# Tuning a minibinder against a dinitrogenase iron-molybdenum cofactor protein

The starting design is a helical minibinder of 85 residues that lays its first two helices against the target, with support from its fourth. The target is a dinitrogenase iron-molybdenum cofactor protein from Candidatus Altarchaeota, or possibly one domain of it.

Target: MKIVVSTTNGGLEDSVCPVFGRCQRHTVIECSENEIKDTYVEDNPGFAAGGGAGIRAAQFIIDKQVDAVISGNFGPNAAAVLTQAGVKMILYQGLVKDAVEKYLDGKLNSVDAPTVDDHFGRGRHGFGGRRGQTSWR

Starting binder: SYFEEFAEAYLEYMSPEELLRLFALITVFPAYKESKKNPKSKKESFNEAFRSVLKFVRRNGLDFSDEEIKAVVKEIFAKFFDENQ

This is the structural model for those sequences.
């Protein structure tokens, strides 16, 4: 089983990124039998993208055959791609280590919809984005 | 579907070539996971994936030939369904 956690610097002692695709690196965790077998850090290709950061980060996840992604929130474009691909999206705020332990213990639930507007934190319109509600007409 | 409602927005951020590859990935990967549970012939699985990607390309007016679409799907399909797996 392969899990990715959105992170800035990476590693088990780092914090989970607030919004998927917006931080510099992914912390990749390989698990079997409810144990961490390997942990490594890779650059997030969405971070340097000229647009579509969430989409490009999601494409990387699928390309690496990841089973679940942990982040503070997921925007609508990333959620669309990850949901279509059948990748589990897990919300968590706190340390990477804590997130993974809770997930392996079955204490974290997946979501199947975006948790923030794609305009959160700086949208295309320039007058603020929608809030992190699941409603987004 | 949810992704299909966003296709035009994706073209604002991705080239048509990048979007083709993305849709091929999100089509083939779930088919691969399902094939681990319920085996099908590789030929049948490939043809289903190709038809789905072709339909997406035509529906969204992307300018690719059948050969170009098939080449992308074949590349991604081999990545997951490689006989060396």
């Amino acid at each position: 089983m392969k899990i990715v956690v959105s992170t800035t610097n990476g590693g088990l002692e780092d914090s989970v990124c607030p919004v998927f695709g917006r931080c510099q690196r992914h912390t990749v965790i390989e698990c079997s039998e409810n144990e961490i077998k390997d942990t490594y850090v890779e650059d997030n290709p969405g971070f340097a993208a000229g647009g579509g950061a969430g989409i490009r980060a999601a494409q990387f996840i699928i390309d690496k055959q990841v089973d679940a992604v942990i982040s503070g929130n997921f925007g609508p474009n990333a959620a669309a791609v990850l949901t279509q691909a059948g990748v589990k999206m897990i919300l968590y705020q706190g340390l990477v280590k804590d997130a993974v332990e809770k997930y392996l213990d079955g204490k974290l639930n997946s979501v199947d919809a975006p948790t923030v507007d794609d305009h959160f934190g700086r949208g295309r319109h320039g007058f603020g984005g929608r809030r992190g509600q699941t409603s987004w007409r | 579907s949810y992704f299909e409602e966003f296709a035009e927005a994706y073209l604002e951020y991705m080239s048509p070539e990048e979007l083709l590859r993305l849709f091929a990935l999100i089509t083939v990967f779930p088919a691969y996971k399902e094939s681990k549970k319920n085996p099908k012939s590789k030929k049948e699985s490939f043809n289903e994936a190709f038809r789905s990607v072709l339909k997406f390309v035509r529906r969204n007016g992307l300018d690719f030939s059948d050969e170009e679409i098939k080449a992308v799907v074949k590349e991604i399909f081999a990545k997951f369904f490689d006989e060396n797996q």

The binder's Phe3, Tyr10, Leu22 and Ile26 cover a largely nonpolar patch around the target's Ile55, Val81 and Ala85. Nearby, binder Glu18 and Lys79 form salt bridges with target Arg56 and Asp63.

Every structure and binding outcome here is computed, and none is measured. Each mutant is built on and compared with the reference, the best design so far. Mutations are always in the binder.

## 1. Positions 18 and 22

In the model, do glutamine in place of Glu18 and phenylalanine in place of Leu22 tighten or loosen the complex? They loosen it.

The mutant has no reliable pose. In the reference, these helix 2 residues pair with target Arg56 and rest against target Gln59 and Val81, respectively. Losing the charge or crowding the leucine's site could be responsible.

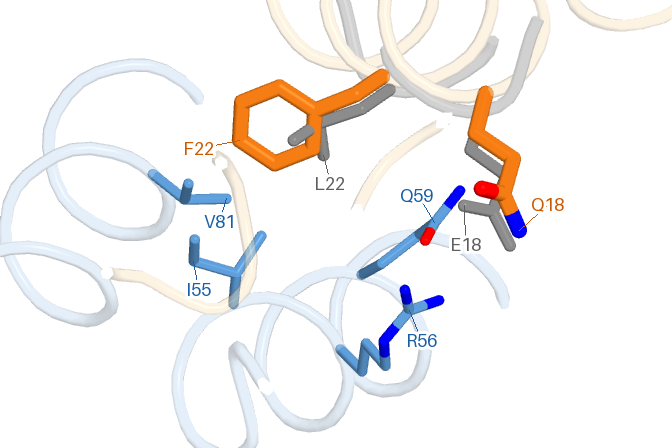
Gln18 and Phe22 laid onto the reference pose near target Ile55, Arg56, Gln59 and Val81, with old side chains gray, new ones orange and target residues blue. Only one of the repeated predictions is pictured each time, with dashes for its possible hydrogen bonds; only those that persist from model to model count as bonds in the text.

## 2. Positions 6 and 10

Is predicted binding gained or reduced with glutamine in place of Phe6 and phenylalanine in place of Tyr10? Gained, and this mutant becomes the reference.

On helix 1, Phe10 keeps the tyrosine's contacts with target Ile55, Asn77 and Val81, but lacks the hydroxyl for its hydrogen bond to Asn77's backbone. Binder positions 6 and 2 both let go of target Trp136. Those interactions seem dispensable, though losing them doesn't explain the gain.

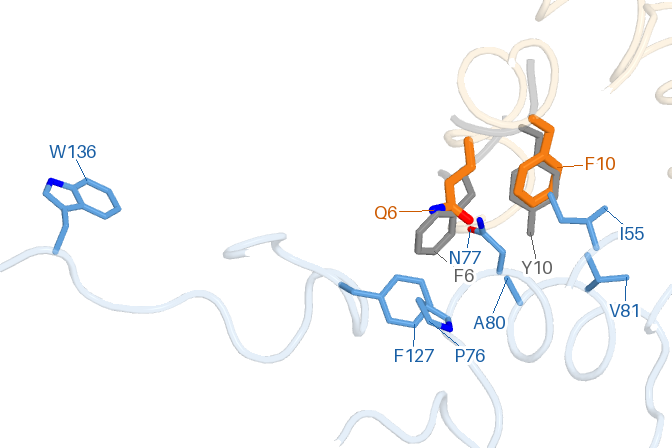
Gln6 and Phe10 with target Ile55, Asn77, Val81 and Trp136.

## 3. Positions 2 and 26

Do glutamates in place of Tyr2 and Ile26 improve modelled binding, or are they a liability? They're a serious liability.

No dependable pose emerges. Tyr2 has no lasting contact in the reference, whereas Ile26 lies against target Gln84 and Ala85. Burying a charge there is the likelier problem.

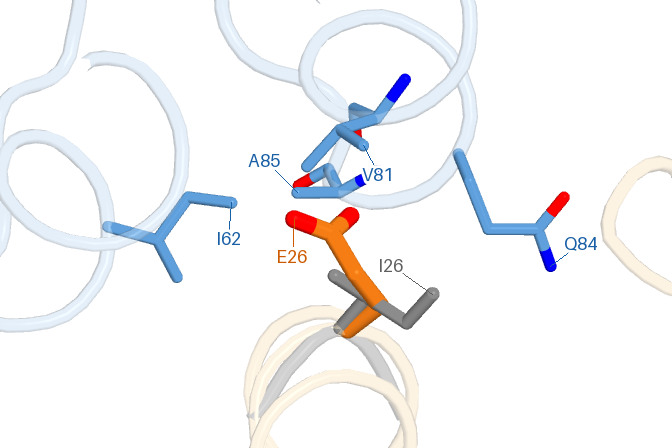
Glu26 laid onto the reference pose near target Ile62, Val81, Gln84 and Ala85.

## 4. Positions 21 and 29

With tyrosine in place of Arg21 and leucine in place of Phe29, is the binder predicted to become less sticky? Yes, much less.

The model cannot place it with confidence. Arg21 only grazes target Gln59 in the reference, while Phe29 leans on target Ile62 and Gln65. Leucine may fit that spot poorly, but either mutation could be at fault.

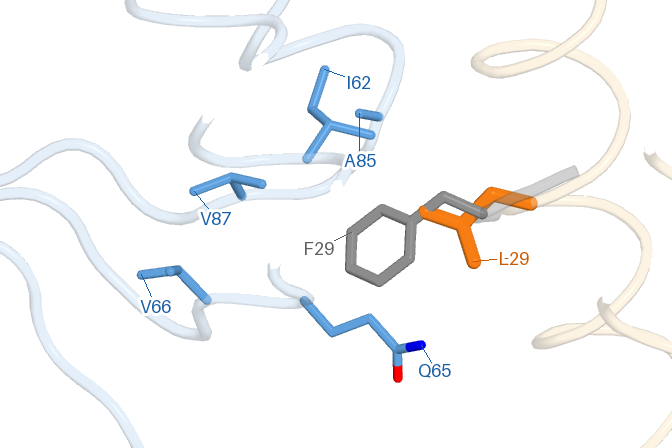
Leu29 with target Ile62, Gln65, Val66, Ala85 and Val87.

## 5. Positions 18 and 29

Do aspartate in place of Glu18 and tryptophan in place of Phe29 tighten or loosen the modelled complex? They loosen it greatly.

Trp29 keeps target Ile62 and Gln65 and adds Ala85, whose backbone also gains a hydrogen bond from binder Lys33. Asp18, however, loses the salt bridge to target Arg56 and merely brushes Gln59. The shorter acid probably lacks the reach.

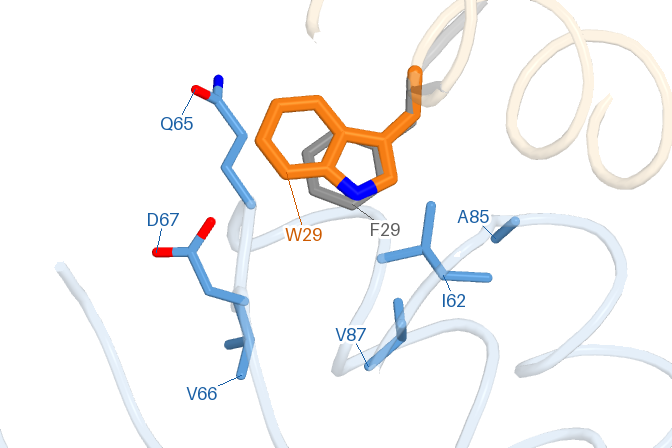
Trp29 with target Ile62, Gln65, Asp67, Ala85 and Val87.

## 6. Positions 10 and 21

Is computed binding gained or reduced with leucine in place of Phe10 and glutamine in place of Arg21? Reduced.

Leu10 retains target Ile55 but loses Asn77 and Val81, and binder Tyr13 slips off Ile55. Gln21 gives up only a glancing touch on target Gln59. This suggests that position 10 needs a ring's breadth to span the patch.

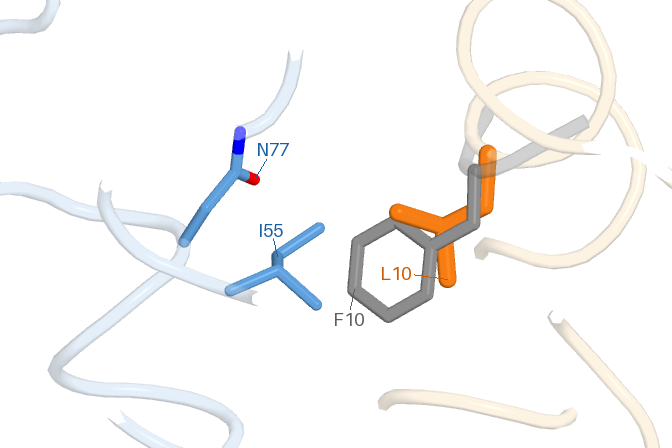
Leu10 near target Ile55 and Asn77, with the reference binder laid onto the mutant's pose.

## 7. Positions 29 and 30

Do arginine in place of Phe29 and valine in place of Pro30 improve predicted binding, or are they a liability? They improve it greatly, and both join the reference.

Arg29 keeps target Ile62, trades Gln65 for Ala85 and Val87, and hydrogen-bonds to the backbone of Val66 and Ala85. Arginine suits such a site, with a greasy stem for the side chains and a tip that donates to carbonyls. Val30 touches target Ala85 as proline did, and may make helix 2 more regular. Binder Lys33 gains a salt bridge with target Asp67.

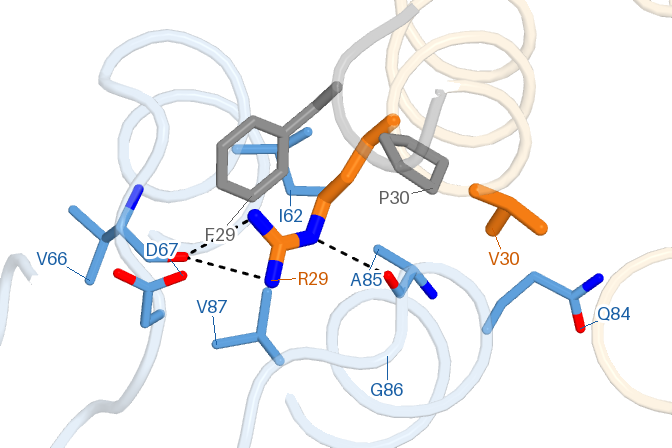
Arg29 and Val30 with target Ile62, Val66, Asp67, Ala85 and Val87.

## 8. Positions 5 and 21

With glutamines in place of Glu5 and Arg21, does the modelled binder become less sticky? Yes, far less.

Its pose becomes uncertain. Glu5 has no steady partner on the target, but in the current reference Arg21 forms a salt bridge with target Asp63. Neutral glutamine cannot replace that pairing, which may account for the loss.

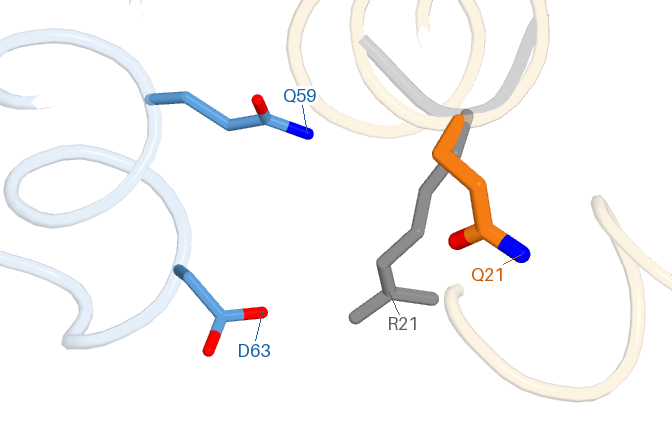
Gln21 laid onto the reference pose near target Gln59 and Asp63.

## 9. Positions 80 and 83

In the model, do threonines in place of Phe80 and Glu83 tighten or loosen the complex? They loosen it sharply.

No trustworthy pose remains. On helix 4 of the reference, Phe80 rests against target Gln65, while Glu83 makes no lasting contact. Threonine offers less surface than a ring and favors helices less, so both packing and fold might suffer.

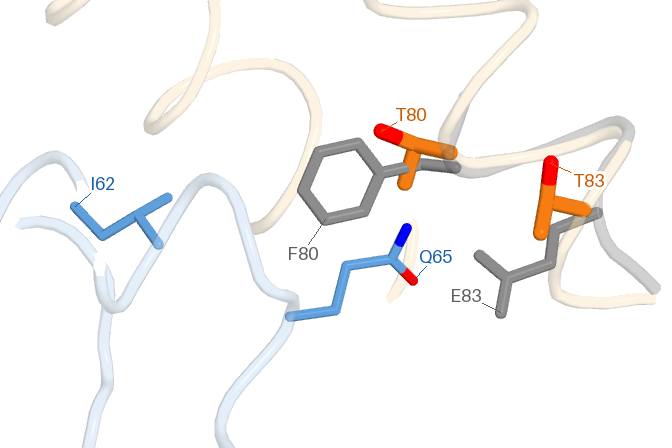
Thr80 and Thr83 laid onto the reference pose near target Ile62 and Gln65.

## 10. Positions 29 and 38

Is predicted binding gained or reduced with phenylalanine in place of Arg29 and glutamate in place of Asn38? Reduced, by a wide margin.

The restored ring touches target Ile62, Gln65 and Ala85 but cannot make arginine's backbone hydrogen bonds. The pose shifts, adding contacts from binder Met14 and Ile26, while Lys33 loses target Asp67 and Lys79 loses part of its hold on target Asp63. Loop position 38 engages the target in neither form, which points to the missing arginine.

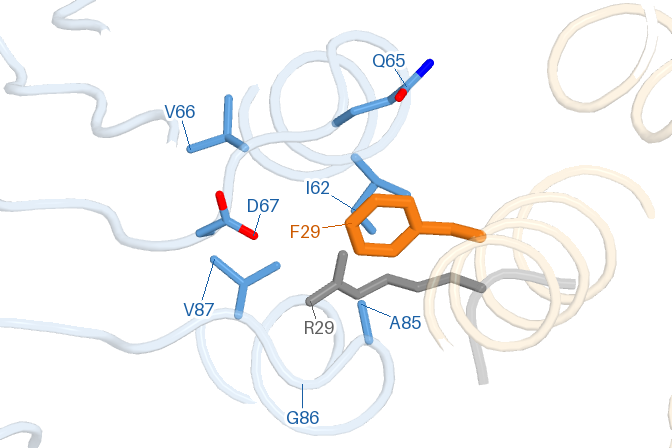
Phe29 with target Ile62, Gln65, Val66, Asp67 and Ala85.

## 11. Positions 6 and 25

Do histidine in place of Gln6 and isoleucine in place of Leu25 improve computed binding, or are they a liability? They're a major liability.

Neither residue at position 6 holds the target steadily. Ile25 keeps target Gln59 and Asp63 and adds Ile62, and binder Met14 reaches target Ile55. Yet Arg29 loses target Val87, and Lys79 again loosens its hold on Asp63. Isoleucine's branching near the backbone may disturb the surrounding fit.

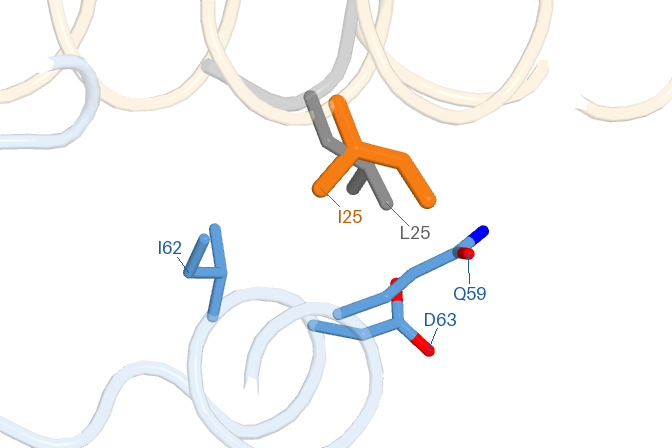
Ile25 with target Gln59, Ile62 and Asp63.

## 12. Positions 3 and 25

With alanine in place of Phe3 and phenylalanine in place of Leu25, is the binder expected to become less sticky? Yes, considerably less.

The model finds no convincing pose. Alanine would leave bare much of what Phe3 covers on target Val81 and Gln84, while a ring at position 25 could crowd target Gln59 and Asp63.

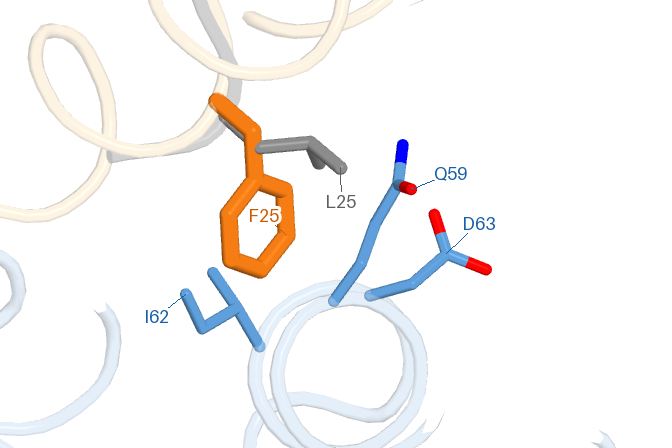
Phe25 laid onto the reference pose near target Gln59, Ile62 and Asp63.

## 13. Positions 13 and 29

Do phenylalanine in place of Tyr13 and asparagine in place of Arg29 tighten or loosen the predicted complex? They loosen it severely.

The binder's placement is unreliable. In the reference, Tyr13 lies over target Gly51, Gly52 and Ile55, with its backbone hydrogen-bonded to target Arg56. Phenylalanine could in principle do the same, so suspicion falls more on asparagine, probably too short for Arg29's hydrogen bonds.

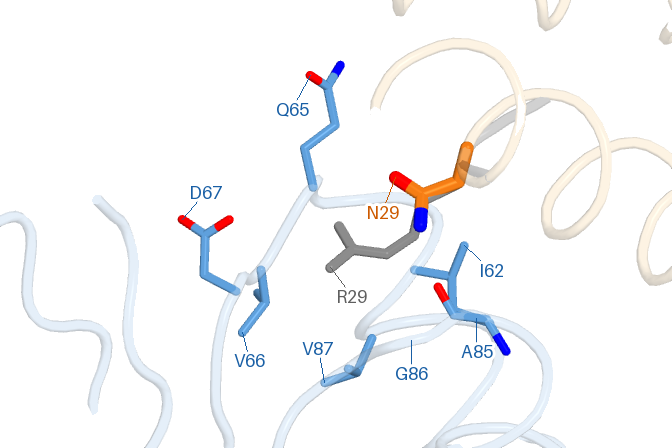
Asn29 laid onto the reference pose near target Ile62, Val66, Ala85 and Val87.

## 14. Positions 3 and 30

Is modelled binding gained or reduced with glutamates in place of Phe3 and Val30? Heavily reduced.

No credible pose is found. Phe3 covers target Val81 and Gln84 in the reference, and Val30 meets target Ala85. Both acids would probably have to shed water without a positive partner to compensate.

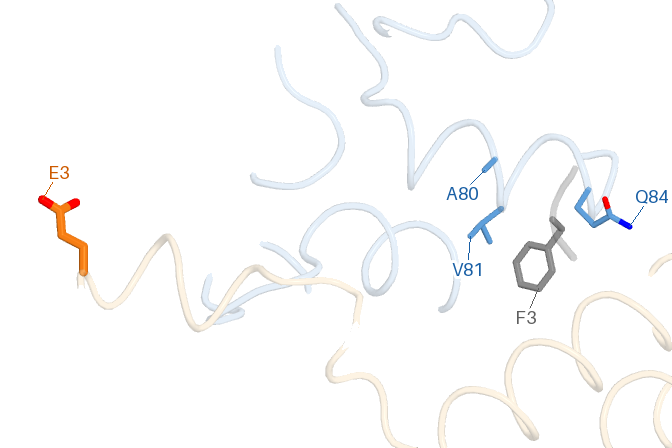
Glu3 laid onto the reference pose near target Ala80, Val81 and Gln84.

## 15. Positions 13 and 83

Do methionine in place of Tyr13 and aspartate in place of Glu83 improve predicted binding, or are they a liability? They're a large liability.

The binder adopts a different pose, with Met13 just skimming target Asn77 and the tyrosine's contacts gone. Position 83 still has no steady partner. Glycines leave the target's backbone exposed, and a flat ring probably covers it better than a flexible chain.

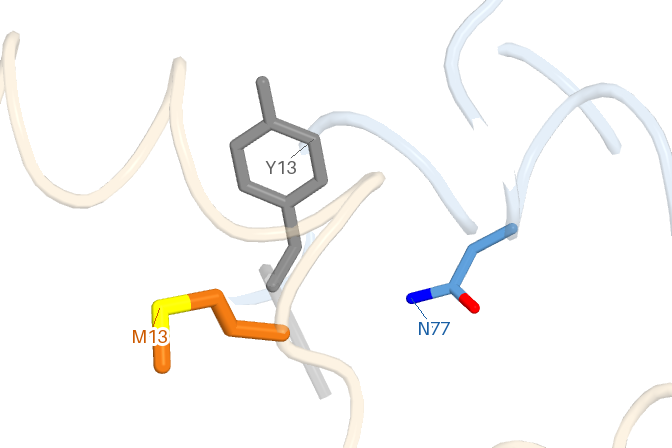
Met13 near target Asn77, with the reference binder laid onto the mutant's pose.

## 16. Positions 13 and 83

With glutamine in place of Tyr13 and arginine in place of Glu83, does the binder become less sticky in the model? Yes, less sticky.

Gln13 touches target Gly52 and hydrogen-bonds to its backbone, but loses Gly51, Ile55 and Arg56. Arg83 finds no lasting contact. The new bond may partly make up for the ring, since the drop is milder than with methionine, although position 83 differs too.

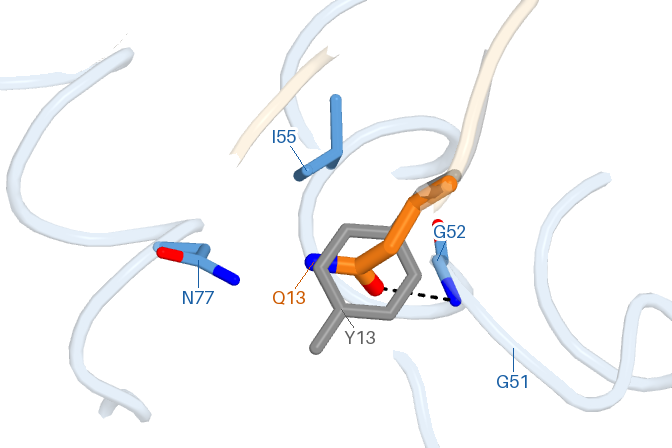
Gln13 with target Gly51, Gly52, Ile55 and Asn77.

## 17. Positions 8 and 53

Do proline in place of Glu8 and threonine in place of Val53 tighten or loosen the computed complex? They tighten it, and both are kept.

Neither position, on helices 1 and 3, touches the target steadily before or after. Elsewhere, binder Tyr2 gains target Pro76 and Pro114, and Phe3 gains target Ala80. Proline may bend helix 1 and bring its start closer, but the two mutations are not tested apart.

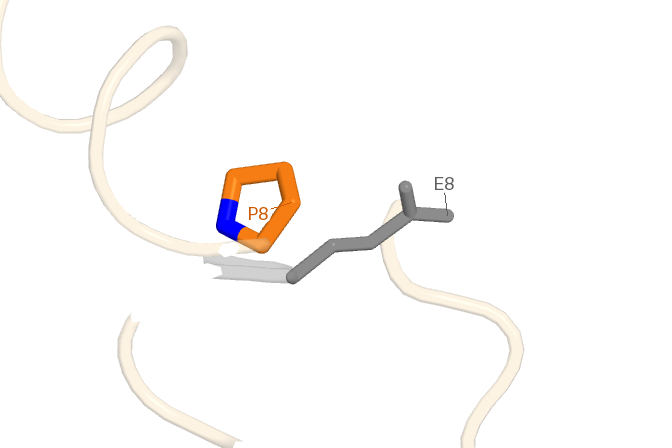
Pro8, with no target residue close enough to be drawn.

## What this target wants

The best design is mutant 17, which carries Gln6, Pro8, Phe10, Arg29, Val30 and Thr53. Its interface is modelled with confidence, and its predicted binding is far better than the starting design's.

Final binder: SYFEEQAPAFLEYMSPEELLRLFALITVRVAYKESKKNPKSKKESFNEAFRSTLKFVRRNGLDFSDEEIKAVVKEIFAKFFDENQ

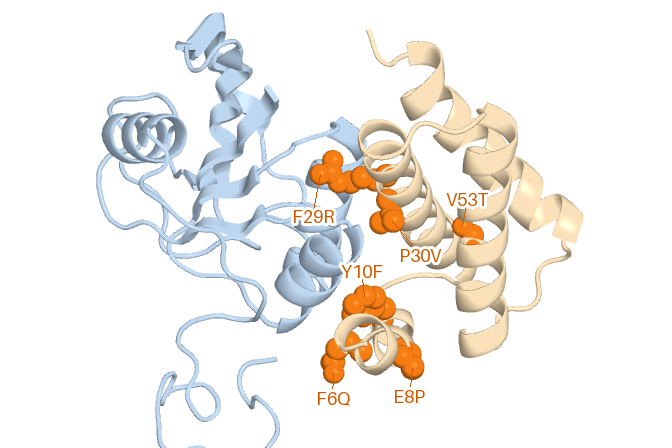
The final complex, with the target pale blue, the binder pale orange and side chains that differ from the start as orange spheres.

Because the mutations come in pairs, preferences at single positions are inferences. On helix 1, the predictions favor rings: Phe3 over target Ala80, Val81 and Gln84, Phe10 over Ile55, Asn77 and Val81, and Tyr13 over Gly51 and Gly52. On helix 2 they favor aliphatic Leu22, Leu25, Ile26 and Val30, facing the target from Gln59 across to Ala85. Phe80 adds cover over target Ile62 and Gln65.

The best-supported choice is arginine at position 29, reaching the target's backbone at Val66, Ala85 and Gly86. Around it, the predictions favor long, complementary charges: binder Glu18 for target Arg56, Arg21 and Lys79 for Asp63, and Lys33 for Asp67.

They disfavor acids on the nonpolar face, smaller replacements for the rings at 3, 10, 13 and 80, reshaping the leucines, and shortening or neutralizing the salt-bridging side chains.